# A Helical Minibinder on the Face of a UPF0033 Domain

The binder covers a largely helical surface of a UPF0033 domain-containing protein, where a patch of proline, methionine and leucine side chains is bordered by charged residues. Every structure here is computed, and each gain or loss in binding is a prediction that no experiment has checked.

Target sequence: MSDFKVAPDGLEVAAVLDAKGLSCPMPLLRTKKEIGKLKSGEILQVDGTDPGSRNDIPGWCERAGHEYLGEKEESGYISFFIKKG

Starting binder sequence: SYEELAKELIRSISRLKEAINILKKEGKLSFDEMRRVRSLIRTSEEIADELREAIKKGASFGEWDEEDVRLLIEEIEEVIERLKALQ

The 87-residue binder meets the target mainly through helix 3, with help from helix 1 and a loop. Replacements are always in the binder, and target residues are labelled as such. Each design is built on and compared with the working design, the best one so far.

## The flanks of the interface

The first design changes Glu67 to Lys in helix 3, where the glutamate rests against target Lys33. The prediction is no gain and no loss, so the working design stands. Lys67 only grazes target Lys33, and the tolerated charge reversal suggests that this contact owes little to electrostatics.

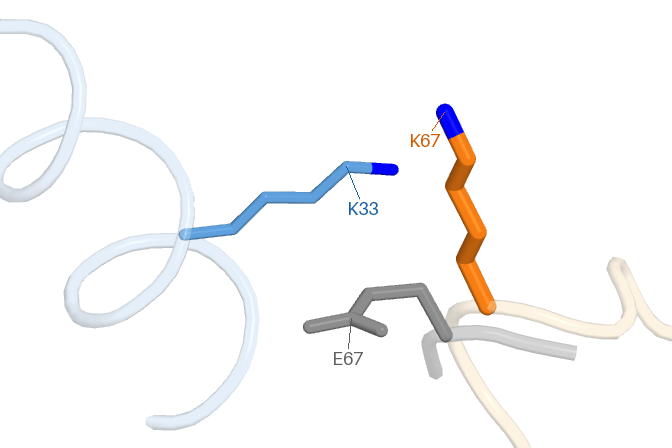
Glu67 to Lys beside target Lys33, with the old side chain gray, the new one orange and the target blue. Only one of the repeated predictions is pictured each time, with dashes for its possible hydrogen bonds; the text follows the consensus of the predictions, so the two can differ.

Next come Lys17 to Leu and Leu72 to Tyr. Lys17, in helix 1, brushes target Leu28 and Asp56, while Leu72, in helix 3, touches target Leu29. Judged against the working design, the predicted hold is looser. The variant cannot be placed reliably, and either the lost charge or the bulky ring could be responsible.

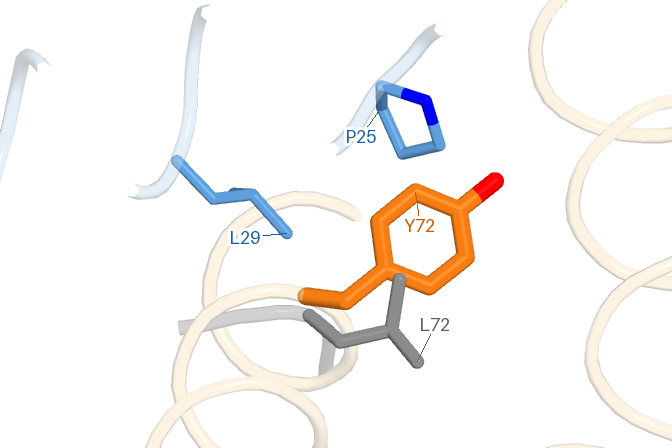
Leu72 to Tyr near target Pro25 and Leu29.

Another design pairs Ile13 to Gly with Glu78 to Ala. Ile13, in helix 1, just reaches target Pro25, and Glu78, in helix 3, forms a salt bridge with target Lys32. With these replacements, the binder is expected to bind less tightly. Its position becomes uncertain. Glycine tends to destabilize helices and alanine cannot form the bridge, so both may contribute.

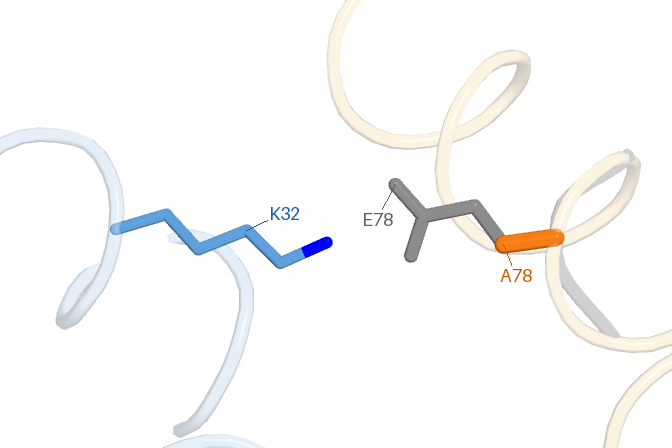
Glu78 to Ala near target Lys32, with the variant laid onto the earlier pose.

Arg82 to Met alters the end of helix 3, where the arginine lies against the like-charged target Arg63. The variant is computed to bind about as well and is set aside. Met82 makes only glancing contact, so relief from repulsion may be offset by lost packing.

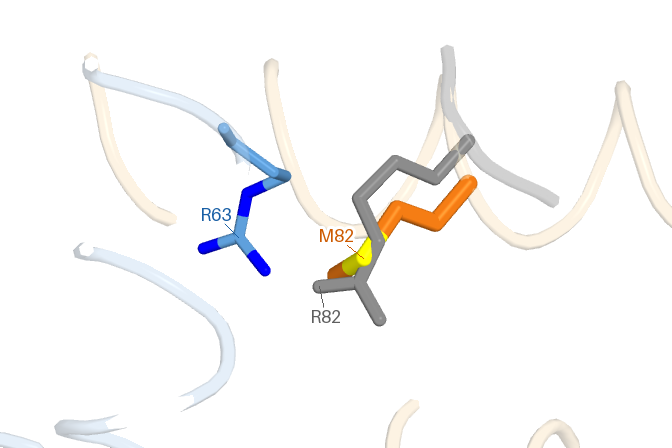
Arg82 to Met beside target Arg63.

## The middle of helix 3

Leu71 to Glu and Leu72 to Asn replace two leucines that touch target Leu29, the former also reaching target Lys33. The modelled hold is weaker than the working design's. No dependable binding geometry emerges, plausibly because polar groups are costly to bury against a leucine.

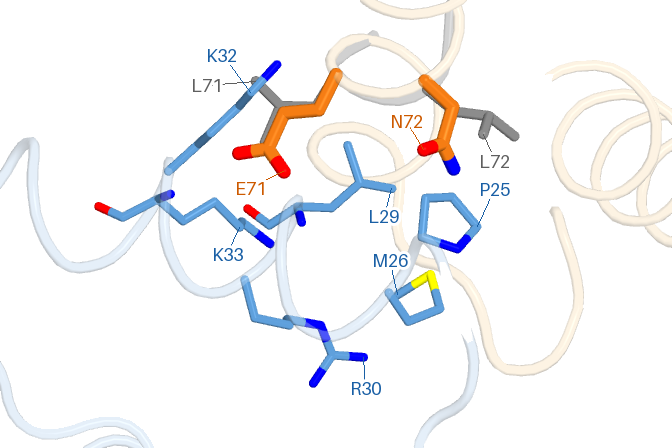
Leu71 to Glu and Leu72 to Asn near target Leu29 and Lys33, overlaid on the earlier pose.

Glu75 to Trp replaces a residue that both touches target Leu29 and forms a salt bridge with target Lys32. With tryptophan, the binder is predicted to bind less tightly. Its placement is unclear, but the rigid double ring may be too large for this central site.

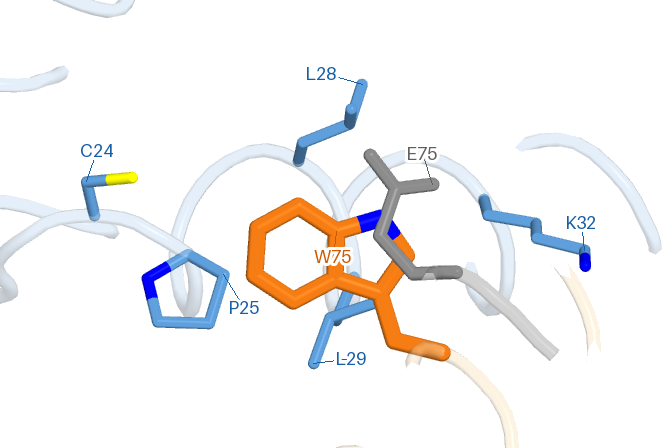
Glu75 to Trp among target Pro25, Leu28, Leu29 and Lys32.

Glu75 to Ala and Glu78 to Phe together replace both acids paired with target Lys32. The variant is predicted to bind worse and is dropped. The model finds no convincing arrangement, perhaps because the lysine loses both partners while alanine offers little packing in return.

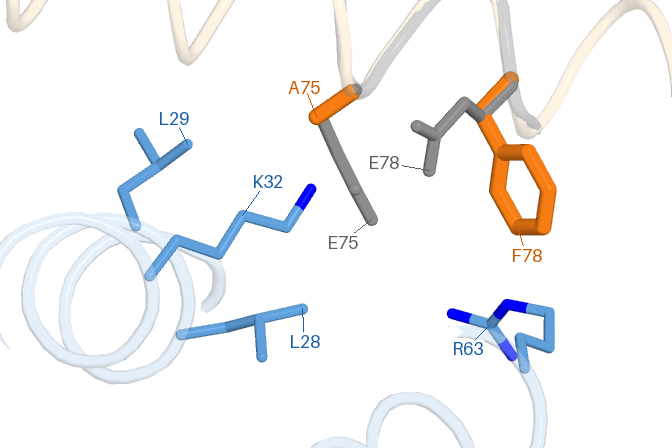
Glu75 to Ala and Glu78 to Phe near target Leu29, Lys32 and Arg63, overlaid on the earlier pose.

Leu71 to Tyr and Leu72 to Lys return to the leucine pair over target Leu29. Relative to the working design, the computed grip is looser. The docking is uncertain, although a charge beside the nonpolar patch and a larger ring are both possible causes.

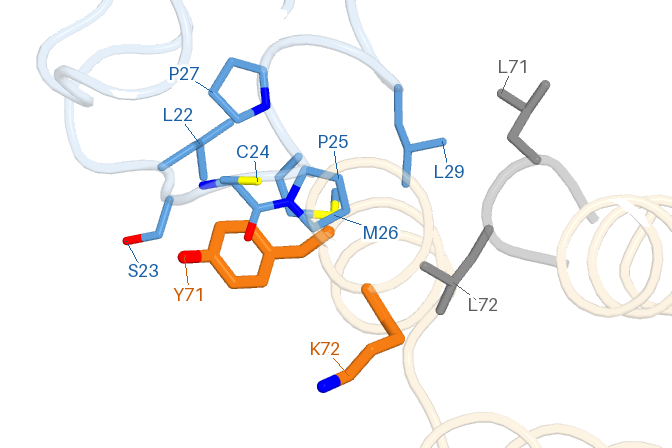
Leu71 to Tyr and Leu72 to Lys near target Pro25, Met26 and Leu29, overlaid on the earlier pose.

The following design combines Leu71 to Tyr with Lys17 to Tyr, replacing contacts with target Leu29 and Lys33 and light ones with target Leu28 and Asp56. With two tyrosines, the binder is expected to bind less tightly. No trustworthy contacts are available to show which ring is at fault.

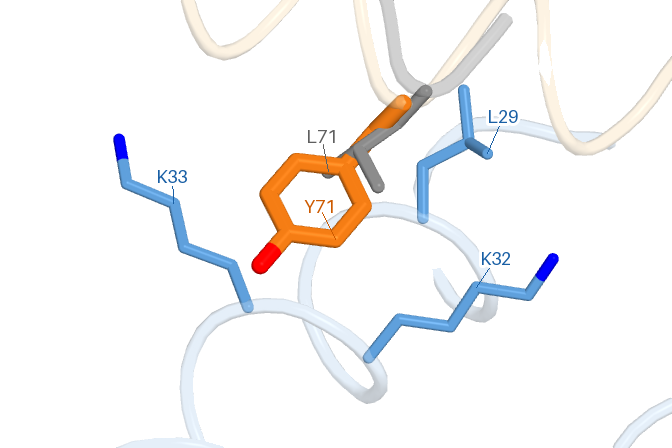
Leu71 to Tyr near target Leu29, Lys32 and Lys33.

Leu71 to Tyr now accompanies Glu75 to Leu, changing two residues that share target Leu29. The prediction is neither gain nor loss, and the working design stays. The binder shifts, bringing Tyr71 against target Pro25, Leu28 and Leu29, and Leu75 against target Cys24 and Pro25. Binder Asp65 gains a salt bridge with target Lys32, while binder Asp68 loses one with target Arg30. Tyrosine can evidently be accommodated in this shifted arrangement.

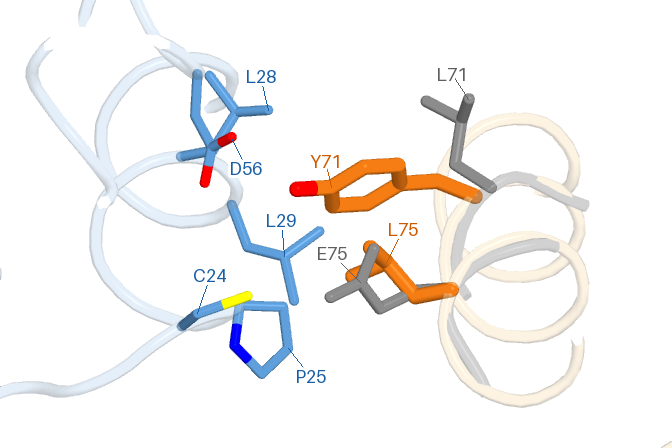
Leu71 to Tyr and Glu75 to Leu near target Cys24, Pro25, Leu28 and Leu29, with the old binder laid onto the new pose.

Leu71 to Ala shortens the side chain spanning target Leu29 and Lys33. Against the working design, the predicted hold is about equally firm, and the replacement is not kept. Ala71 retains only the contact with target Leu29, suggesting that leucine's extra atoms contribute little.

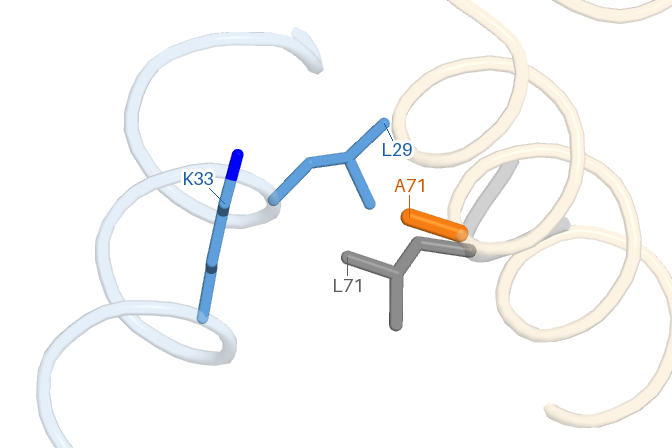
Leu71 to Ala beside target Leu29 and Lys33.

Leu71 to Ile moves the branch point of that same side chain over target Leu29 and Lys33. With isoleucine, the binder is predicted to bind far more tightly, and this becomes the working design. Ile71 keeps both contacts and adds target Lys32, which also gains a salt bridge from binder Glu74. Binder Ile10 takes over from Trp64 at target Met26, and the bridge to target Arg30 disappears. Since leucine and isoleucine are isomers, shape is the likely cause: branching near the backbone may fit better between the target's leucine and lysine stems.

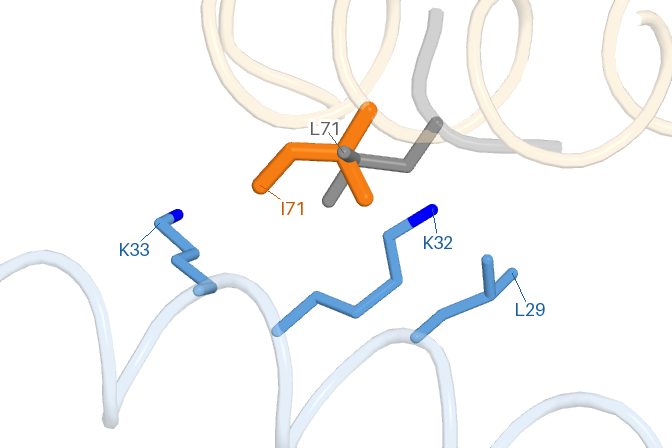
Leu71 to Ile against target Leu29, Lys32 and Lys33.

## Where helices 1 and 3 meet the patch

Lys17 to Glu reverses a charge that, in the current working design, forms a salt bridge with target Asp56. The variant is predicted to bind far worse and is discarded. It has no well-defined position on the target, consistent with attraction turning into repulsion between two acids.

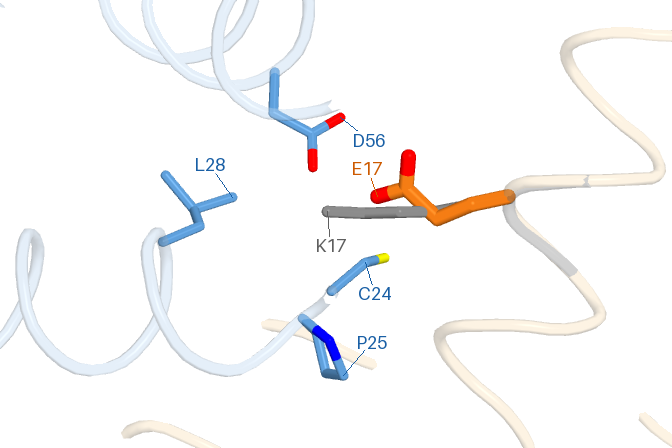
Lys17 to Glu near target Cys24 and Asp56, overlaid on the earlier pose.

Glu67 to Leu and Glu75 to Ile replace one acid touching target Lys33 and another touching target Leu29 and bridging to target Lys32. Compared with the working design, the modelled hold is firmer, and both replacements carry forward. Leu67 stays against target Lys33, while Ile75 contacts target Pro25, Leu28, Leu29 and Lys32. Binder Lys17 also reaches target Cys24, and binder Trp64 and Leu72 meet target Leu29, although Ile10 leaves target Met26. Broader nonpolar coverage probably outweighs the lost salt bridge, but neither replacement is tested alone.

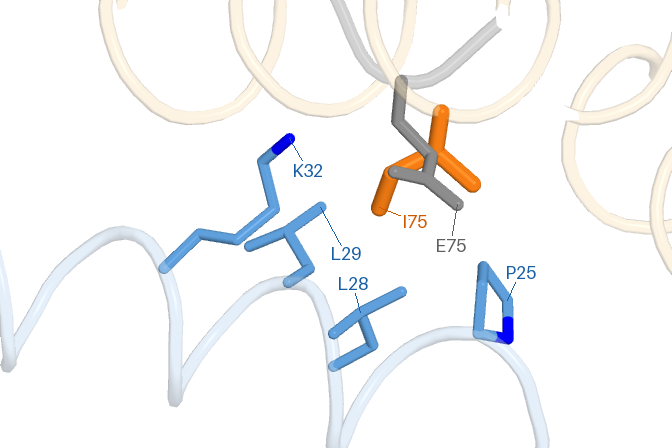
Glu75 to Ile among target Pro25, Leu28, Leu29 and Lys32.

Lys17 to Ala removes the side chain that touches target Cys24 and pairs with target Asp56. With alanine, the binder is expected to bind less tightly. Ala17 makes no lasting contact, and binder Trp64 loses target Leu29. Removal seems to cost less than charge reversal did on the earlier working design, as expected if the lysine supplies a useful attraction.

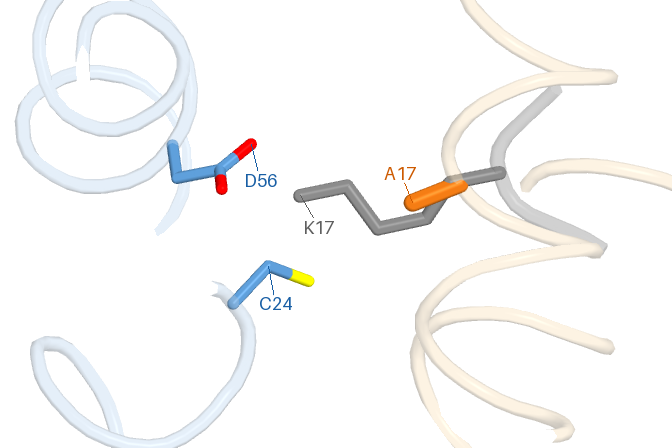
Lys17 to Ala near target Cys24 and Asp56.

## The loop and the periphery

Asp65 to Glu lengthens a loop residue bridging to target Lys33, and Leu67 to Glu restores the original acid against that same lysine. The variant is computed to bind worse and is dropped. Both contacts survive, but the binder shifts. Its Arg36 gains target Cys24, Asp50 and Gly52, while Ile10 and Ile13 leave target Pro25 and Lys17 leaves target Cys24. Losing these helix 1 contacts may explain the decline.

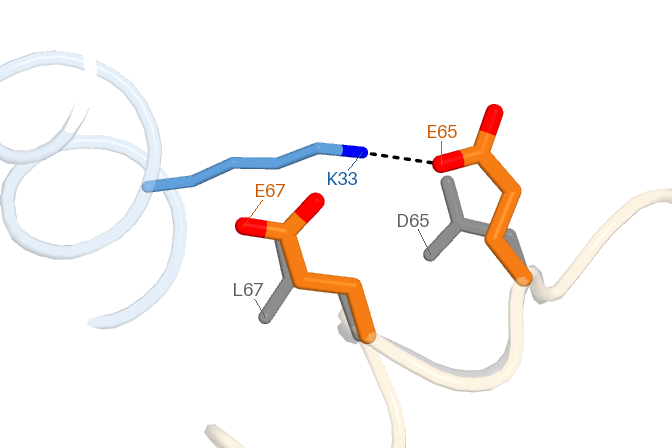
Asp65 to Glu and Leu67 to Glu beside target Lys33.

Lys25 to Arg in helix 1 and Asp32 to Arg in helix 2 change binder residues that have no persistent target contact. Judged against the working design, the predicted hold is firmer, so both are kept. Neither arginine settles against the target, and the contacts do not explain the gain.

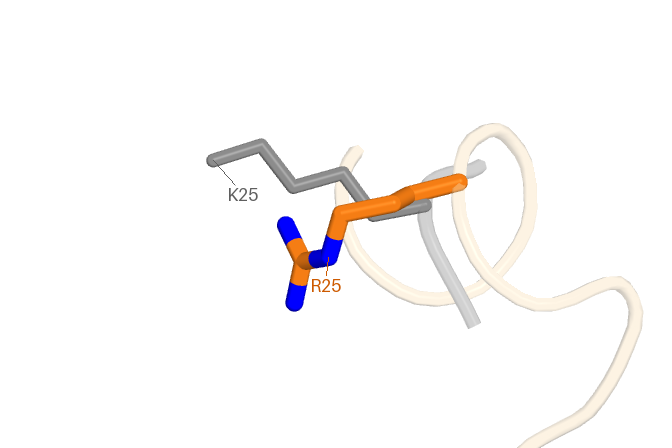
Lys25 to Arg, with no target residue close enough to draw.

Trp64 to Asp and Arg82 to Gln replace a loop ring lying against target Leu29 and the arginine beside target Arg63. With this pair, the binder is predicted to bind less tightly. Asp64 forms a salt bridge with target Lys33 as binder Asp65 loses its own, and Gln82 only skims target Arg63. Because methionine was tolerated at position 82, losing the tryptophan is the likelier cause, though this is not isolated.

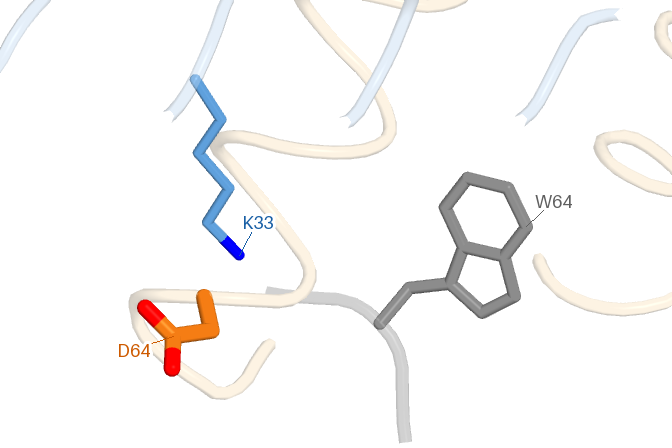
Trp64 to Asp near target Lys33, with the old binder laid onto the new pose.

## What the target wants from a binder

The best design carries Lys25 to Arg, Asp32 to Arg, Glu67 to Leu, Leu71 to Ile and Glu75 to Ile. It is predicted to bind far better than the start, with a confidently modelled interface.

Final binder sequence: SYEELAKELIRSISRLKEAINILKREGKLSFREMRRVRSLIRTSEEIADELREAIKKGASFGEWDELDVRILIEIIEEVIERLKALQ

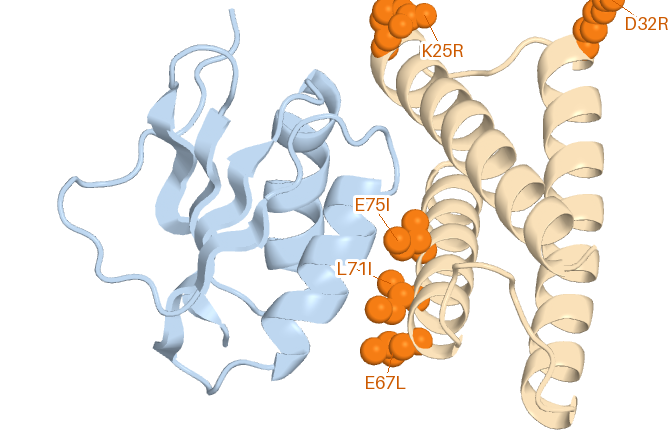
The final complex, with the target pale blue, the binder pale orange and the replaced side chains as orange spheres.

The predictions favor medium-sized, branched nonpolar side chains over target Pro25, Leu28, Leu29 and the stems of target Lys32 and Lys33. Isoleucine at binder position 71 has the clearest support, while Ile75 and Leu67 are favored as a pair. Binder Ile10 and Ile13 cover target Pro25, and Trp64 adds to the cover on target Leu29.

Around this core, the models favor complementary charges: binder Lys17 for target Asp56, Glu74 and Glu78 for target Lys32, and Asp65 and Asp68 for target Lys33. Position 82 appears permissive, and the benefit of the two outlying arginines remains unexplained.

The predictions argue against removing or reversing the positive charge at binder position 17, placing tryptophan at 75, making both 71 and 72 polar, and stripping away the acids that face target Lys32.